Notes on a Helical Minibinder for Cytochrome c

These notes follow a 67-residue minibinder designed against cytochrome c from Alcaligenaceae, a member of a family of heme proteins that carry electrons. Every structure and every verdict on binding here comes from computation, not from an experiment.

Target (the sequence may be one domain of the protein): MRKFGTLALAGALLAGLSLPGHAQFRDPQAAVKYRASTMVLLGAHFGRLAPVARKEAPFEQAAVQANVDVVKMLADLPWAAYAPGYEGGEARGDVWTNRDGFRKATEGFQAAVRQLDDAAQAGDFDAFRVAFGKVGQSCKACHDAFRVKK

Starting design: MDLDLDNLSPEEMRELFKEMKKDIDDEESRETLDEFIEAVDEGDFDYLQYYKEDYYYLAFQWSELRR

A model of the two together, with the target as the first chain:
Amino acid sequence: MRKFGTLALAGALLAGLSLPGHAQFRDPQAAVKYRASTMVLLGAHFGRLAPVARKEAPFEQAAVQANVDVVKMLADLPWAAYAPGYEGGEARGDVWTNRDGFRKATEGFQAAVRQLDDAAQAGDFDAFRVAFGKVGQSCKACHDAFRVKK
Amino acid sequence: MDLDLDNLSPEEMRELFKEMKKDIDDEESRETLDEFIEAVDEGDFDYLQYYKEDYYYLAFQWSELRR
């Protein structure tokens, strides 16, 4: 069971060397579940920031930062589950046939999350609201391009 | 109005998305709201869960338009 342990967490720089015989996910269905679960968590923590961004709840820096910290961590997690060979779930084939476009979308999202974190750390409410909008916009742009839609 | 979807009935969600469409002019955003209305009509609430960030973005934009 544990013979295929996940190696990515502790040594991203040290794991820059490929480790033969280890796959991050047992099969495509495991990758699908991982990335879908990551997106659910991201929606929850991003959503808790939404009333603050709309000026309907107070901007309490420590509480905002706690949710931003989770969003920031999640911003790095799902992309390994979109590696070649992990097709399926709610992801359109464009994720794999347009790797440059998908990378640009994920990098745009990560950049927006860094702006959100910078604003939260500074306690800058106006910058926080701008960055919240940019994060939301980047989520939607990626979903419009790369997720199965109705 | 409560903009937390978890606190809204399906009929309240449908009314909310229609109200947002009255004010939001962007075509892609309006298409997303139509998809949300379709999801409510079909009882596909997992679809809304998967697009929760999109909803929060649109709700934020809508809040800004009403200021």

In the modelled complex, the binder lays helices 2 and 3 on the target. Binder F60 packs on target A53, R129, F132 and G133, while Y56 packs on F46, G47 and A50. Y51 packs on H143 and R147, and its side chain hydrogen-bonds to the backbone of V148. Around this core the target is strongly basic: E35 and E42 form salt bridges with K149 and K150, and E64 with R129. One acidic target residue, D144, lies close to binder E28 and D54, which carry the same charge. Each variant below is compared with the incumbent, the best design so far.

Variant 1. E35P + Q49F is far inferior by the score, and the incumbent stays. E35, in helix 2, packs on K149 and K150 and pairs with K149; Q49, in helix 3, has no steady target contact. The model no longer places this variant confidently, so there are no new contacts to read. Proline fits poorly inside a helix and also removes the acid, a plausible cause, though Q49F is not tested separately.

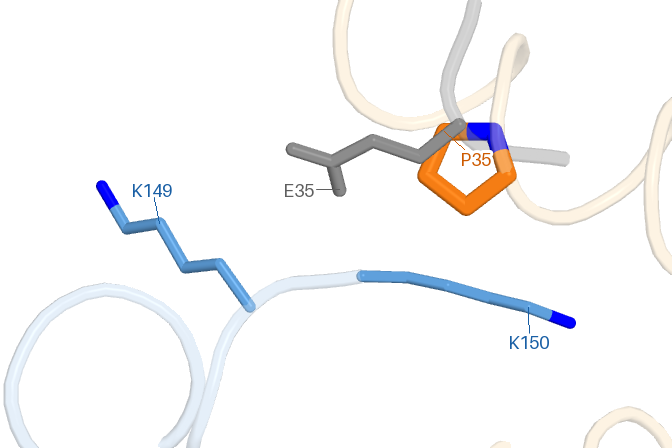
Close-up of E35P, with the old side chain gray, the new one orange, and target residues K149 and K150 blue. These views use one predicted model apiece and draw its polar contacts as dashes; some don't hold up in repeat predictions, and the text doesn't count them.

Variant 2. L3M + F60Y leaves predicted affinity about level, so the incumbent is kept. In the N-terminal loop, M3 packs on R54 just as L3 did. Y60 still packs on A53, F132 and G133, and its side chain adds a hydrogen bond to the backbone of R129. Elsewhere E35 loses its salt bridge with K149, while Y50 gains packing on A36 and R147. Both substitutions keep the general character of the side chain, which may be why little changes.

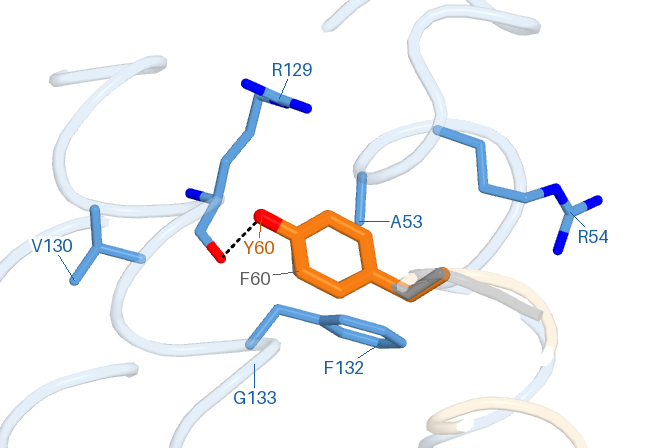
Close-up of F60Y, with target residues A53, R54, R129, V130, F132 and G133.

Variant 3. E38D + Y51K is predicted to impair binding, and the incumbent stands. In helix 2, E38 packs on K150, but the shorter D38 finds no steady contact. In helix 3, K51 gives up H143, R147 and the hydrogen bond to V148, and has only a marginal contact with D144. Loss of the aromatic ring at 51 probably matters, though the pair cannot be separated.

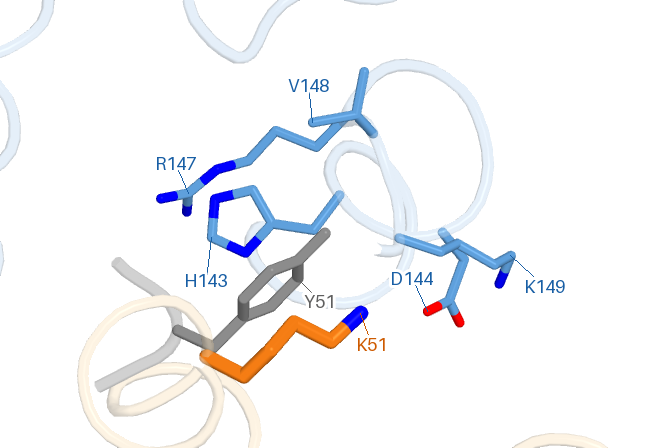
Close-up of Y51K, with target residues H143, D144, R147, V148 and K149.

Variant 4. Y51E + F60R is predicted to be very harmful, so nothing is carried forward. Y51 has the contacts just described, and F60 sits against A53, R129, F132 and G133. With both rings replaced by charged chains, the model loses confidence in the pose. A charge at 60 likely suits the nonpolar surface of A53 and F132 badly, but the share of each mutation is unknown.

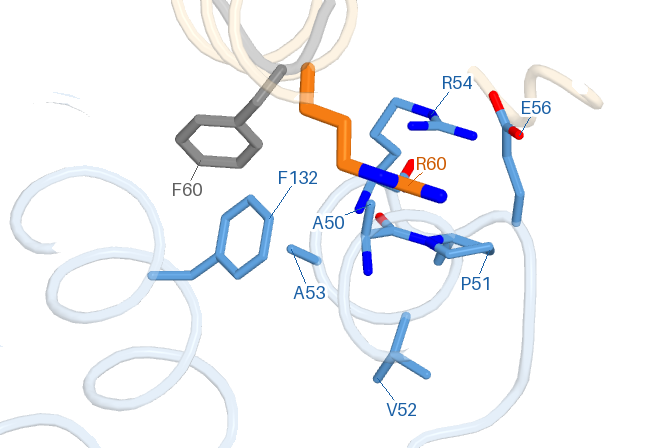
Close-up of F60R, laid onto the earlier design's pose, with target residues A50, P51, V52, A53, R54, E56 and F132.

Variant 5. With L3F + S29D, predicted affinity increases, and this variant becomes the incumbent. F3 packs on E56 as well as R54. At the start of helix 2, S29 has only a slight contact with K140; D29 packs on it and forms a salt bridge. Y50 also gains A36 and E53 gains L42, while E35 loses its salt bridge with K149. An acid facing a lysine is a reasonable explanation, but the larger ring at 3 arrives with it.

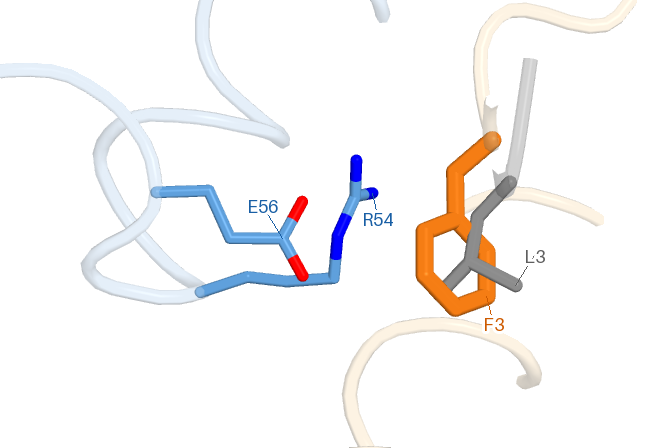
Close-up of L3F, with target residues R54 and E56.

Variant 6. Y51K + F60L makes the modelled interaction much weaker, and the incumbent remains. Y51 still packs on H143 and R147, and F60 on A53, R129, F132 and G133, before the change; afterwards no pose is trustworthy. Leucine is nonpolar but has no aromatic ring, so greasiness alone may not be enough at 60. Y51K could equally be responsible.

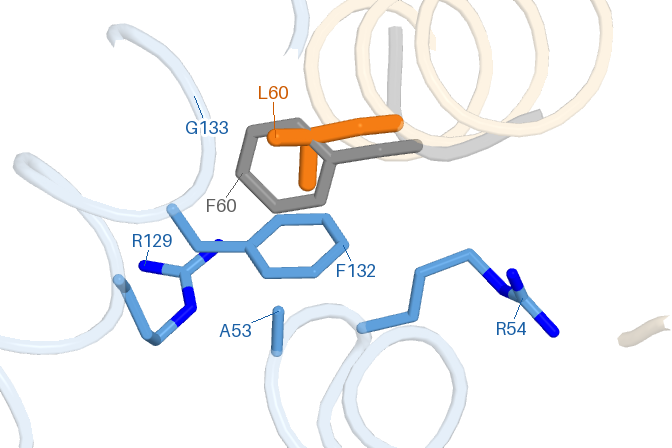
Close-up of F60L, with target residues A53, R54, R129, F132 and G133.

Variant 7. K52A + R66K is superior by the score and is the new incumbent. In helix 3, K52 packs on G43, whereas A52 hardly reaches it. Position 66, near the C-terminus, has no steady target contact with either residue. Elsewhere D6 gains a salt bridge with R54 and Q49 packs on V40, but F3 loses R54, and R67 loses both its packing on K55 and its hydrogen bond to the backbone of R54. These mixed contacts do not clearly explain the gain.

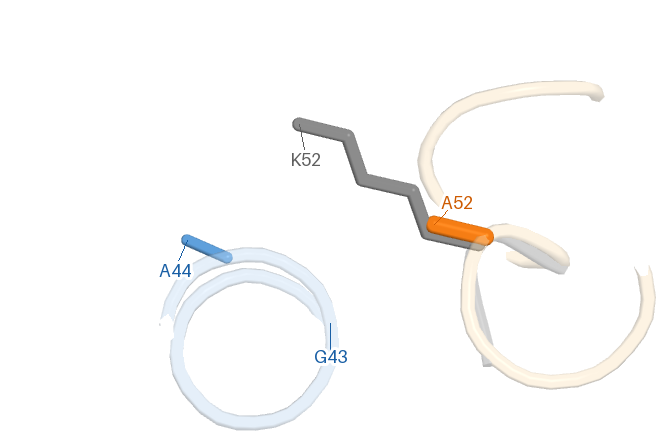
Close-up of K52A, with target residues G43 and A44.

Variant 8. Y47D + F60D sends predicted affinity down sharply; the incumbent is unchanged. Y47, in helix 3, packs on K150, and F60 keeps its place against A53, R129, F132 and G133. The variant has no reliable pose. An acid near K150 is not an obvious problem, whereas one against A53 and F132 probably is, but that remains an inference from a joint test.

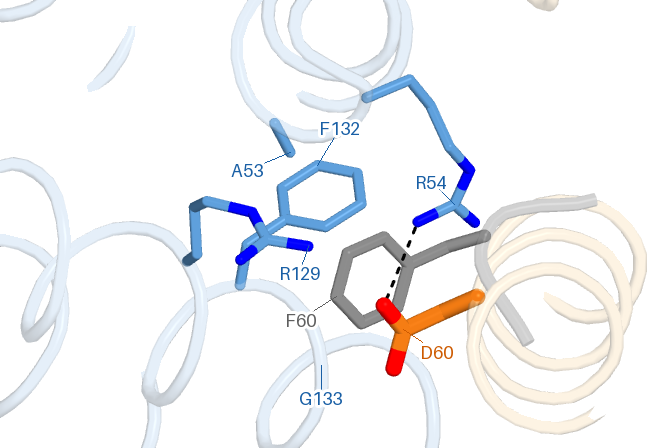
Close-up of F60D, with target residues A53, R54, R129, F132 and G133.

Variant 9. E28M + D29Q is predicted to be harmful, and the incumbent holds. E28, in helix 2, packs on D144 despite the like charge; M28 keeps the packing and removes the repulsion. Q29 loses the salt bridge with K140 and only grazes that lysine. Even with D144 nearby, negative charge may be worth keeping on this lysine-rich side of the target. The two positions are not separated.

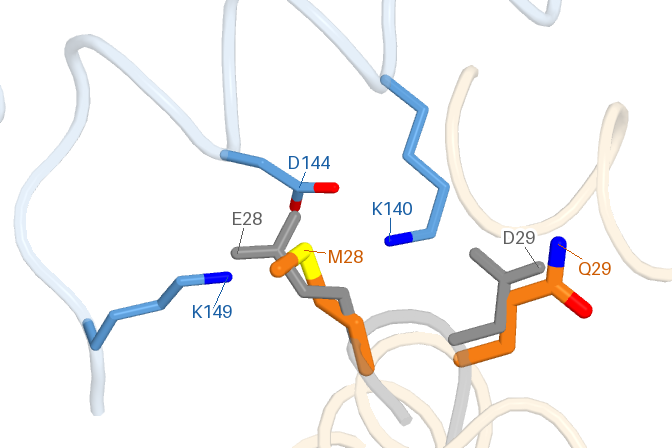
Close-up of E28M and D29Q, with target residues K140, D144 and K149.

Variant 10. Q49Y + E53M is predicted to improve binding and takes over as incumbent. Y49 has only slight contact with M39 and V40. E53 packs on L42, G43, F46 and C139, with a side-chain hydrogen bond to the backbone of G43; M53 gives up G43 but keeps the other three. Elsewhere, E35 gains a salt bridge and Y47 a hydrogen bond with R147, F3 regains R54, and D6, Y50 and Y51 each lose a polar contact. Uncharged methionine plausibly suits L42 and F46 better than glutamate.

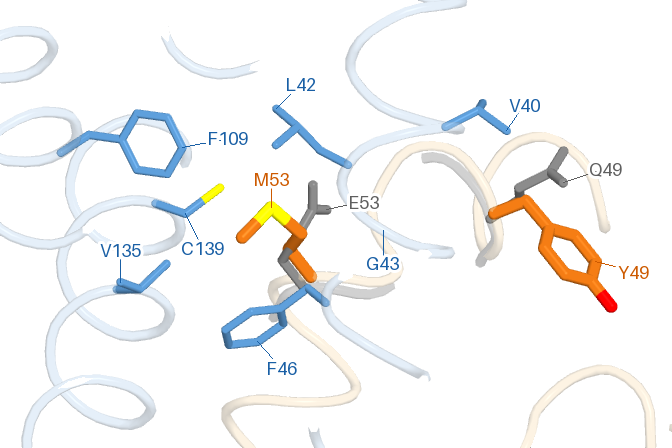
Close-up of E53M and Q49Y, with target residues V40, L42, G43, F46, F109, V135 and C139.

Variant 11. E28H + A52H is far worse in predicted affinity, so the incumbent stays. E28 now also has a salt bridge with K149. H28 loses it, along with the packing on D144, and keeps only a hydrogen bond from its own backbone to K140. H52 still packs on G43, F3 gains E56 and M53 gains G43. Losing the acid at 28 may contribute, but the contacts do not account for so large a drop.

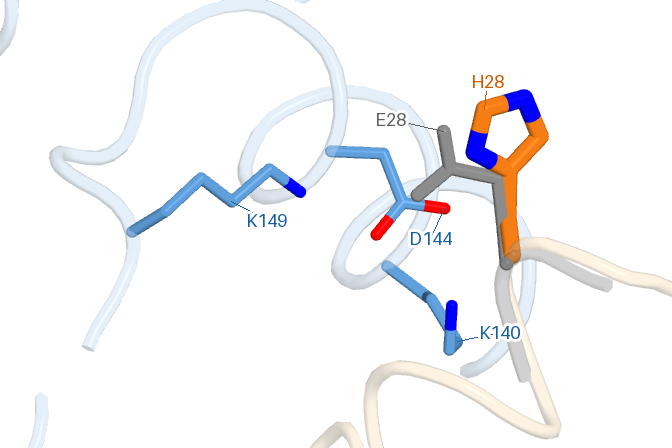
Close-up of E28H, with target residues K140, D144 and K149.

Variant 12. E28K + Y56K weakens the modelled interaction, leaving the incumbent in place. K28 loses the salt bridge with K149 and makes only faint contact with K140 and D144. In helix 3, K56 holds F46 and G47 but loses A50. Y47 loses its hydrogen bond to R147, while M1, D2 and D44 pick up new contacts. A positive charge at 28 probably sits poorly among lysines; the part played by Y56K is open.

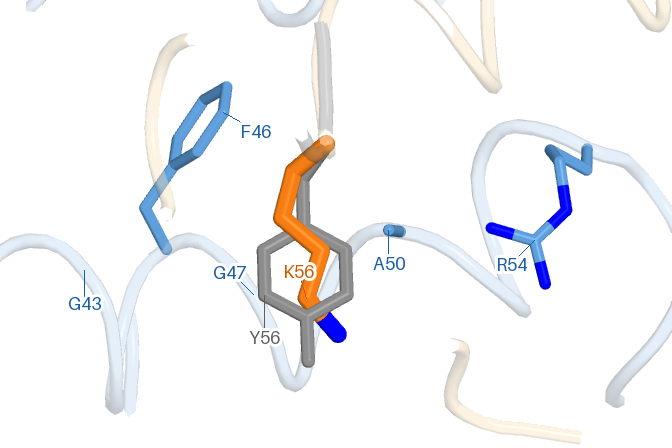
Close-up of Y56K, with target residues G43, F46, G47, A50 and R54.

Variant 13. F3L + D29S is predicted to be harmless, with no real gain, and the incumbent is retained. L3 packs on R54 as F3 does. S29 loses the salt bridge and has only slight contact with K140, and T32 loses its hydrogen bond and packing there too. M53 gains G43, and D54 comes close to like-charged D144. The contacts alone would suggest a loss, so they do not explain the level result.

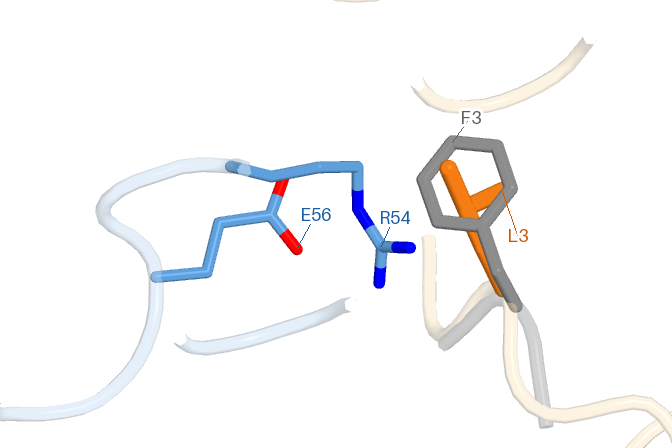
Close-up of F3L, with target residues R54 and E56.

Variant 14. D29W + E64Y is predicted to impair binding severely; the incumbent survives. W29 packs on K140 without a salt bridge. In helix 3, E64 pairs with R129, but Y64 scarcely meets it, and R67 loses its packing on K55. Since D29S was tolerated, the missing acid at 64 is a fair suspect, though tryptophan's bulk is another.

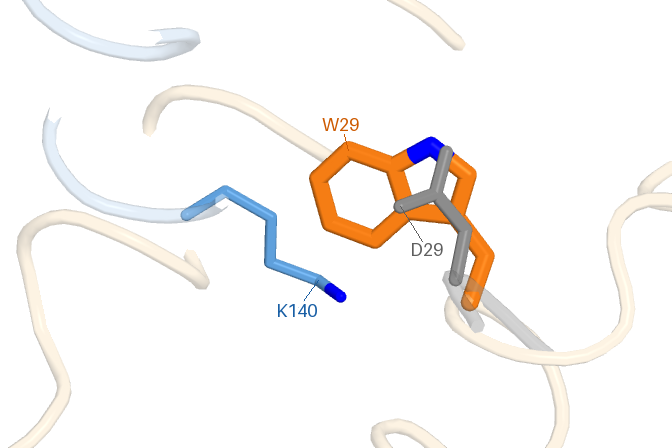
Close-up of D29W, with target residue K140.

Variant 15. E28Q + L58V comes out inferior by the score, and the incumbent is kept. Q28 packs on D144 and gains a hydrogen bond from its backbone to K140, but loses the salt bridge with K149. In helix 3, V58 packs on K140 as L58 did. Y50 loses E90 and R67 loses K55. Glutamine is close to glutamate in size, so the missing charge is the likelier cause.

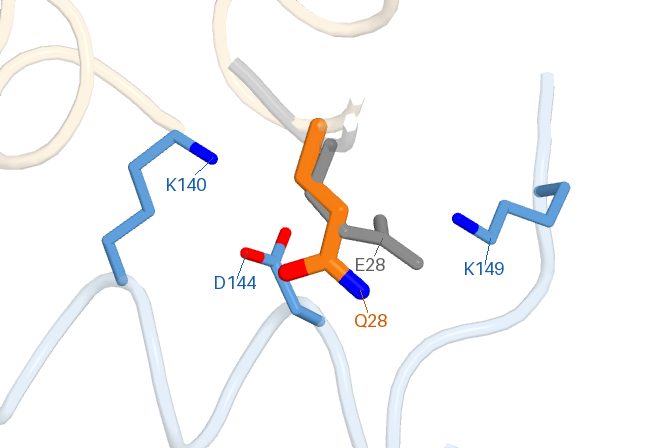
Close-up of E28Q, with target residues K140, D144 and K149.

Variant 16. E35D + F60K is predicted to be strongly detrimental, and the incumbent is not replaced. E35 pairs with R147 and packs on K150; aspartate keeps the charge on a shorter chain. F60 still packs on A53, R129, F132 and G133. The model finds no dependable pose. Lysine puts a positive charge beside R129 and nonpolar surface, a likely problem, but E35D is not cleared.

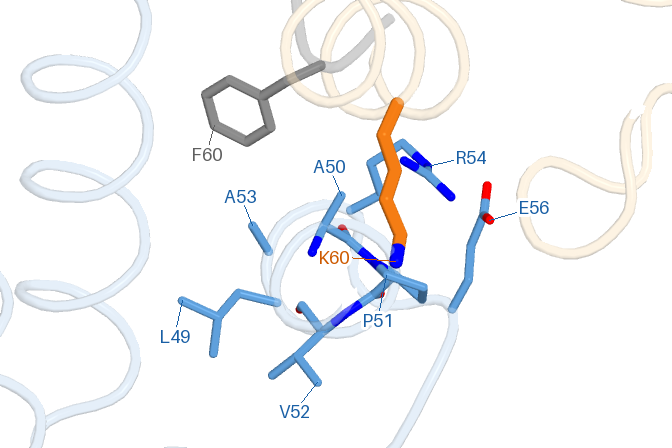
Close-up of F60K, laid onto the earlier design's pose, with target residues L49, A50, P51, V52, A53, R54 and E56.

The best design is therefore variant 10, which carries L3F, S29D, Q49Y, K52A, E53M and R66K. Its predicted affinity is far higher than that of the starting design.

Best design: MDFDLDNLSPEEMRELFKEMKKDIDDEEDRETLDEFIEAVDEGDFDYLYYYAMDYYYLAFQWSELKR

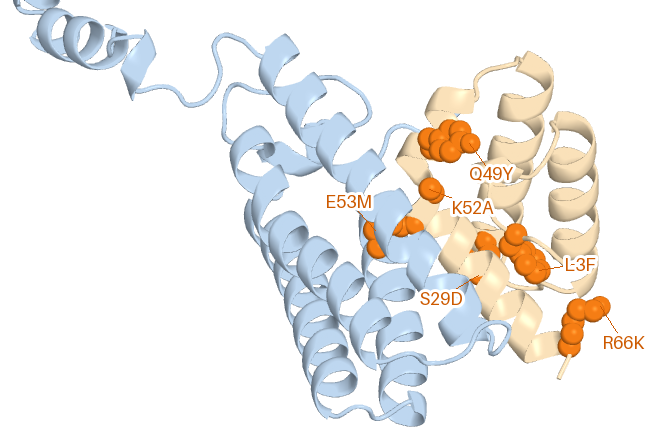
The whole final complex, target pale blue and binder pale orange, with the side chains that differ from the start as orange spheres.

What does this target want from a binder? The predictions favor an aromatic residue at 60, against A53, F132 and G133: phenylalanine and tyrosine score alike, while every variant with leucine, arginine, aspartate or lysine there loses its pose, always alongside a second mutation. They also favor keeping tyrosine at 51, by H143 and R147, since lysine and glutamate appear only in losing pairs. At 53, methionine suits the patch of L42, F46 and C139, though it was tested only together with Q49Y.

Around that core, the basic residues call for acids. Glutamate at 28 is the steadiest case: methionine, histidine, lysine and glutamine all appear in weaker variants, despite D144 nearby. Glutamates at 35 and 64 look worth keeping, on thinner evidence. Position 29 is more forgiving, since aspartate arrives with a gain but serine, paired with F3L, later does as well. Position 3 accepts leucine, methionine or phenylalanine against R54. What to avoid, by these predictions, is a charge at 60, the loss of the acid at 28, and proline within helix 2.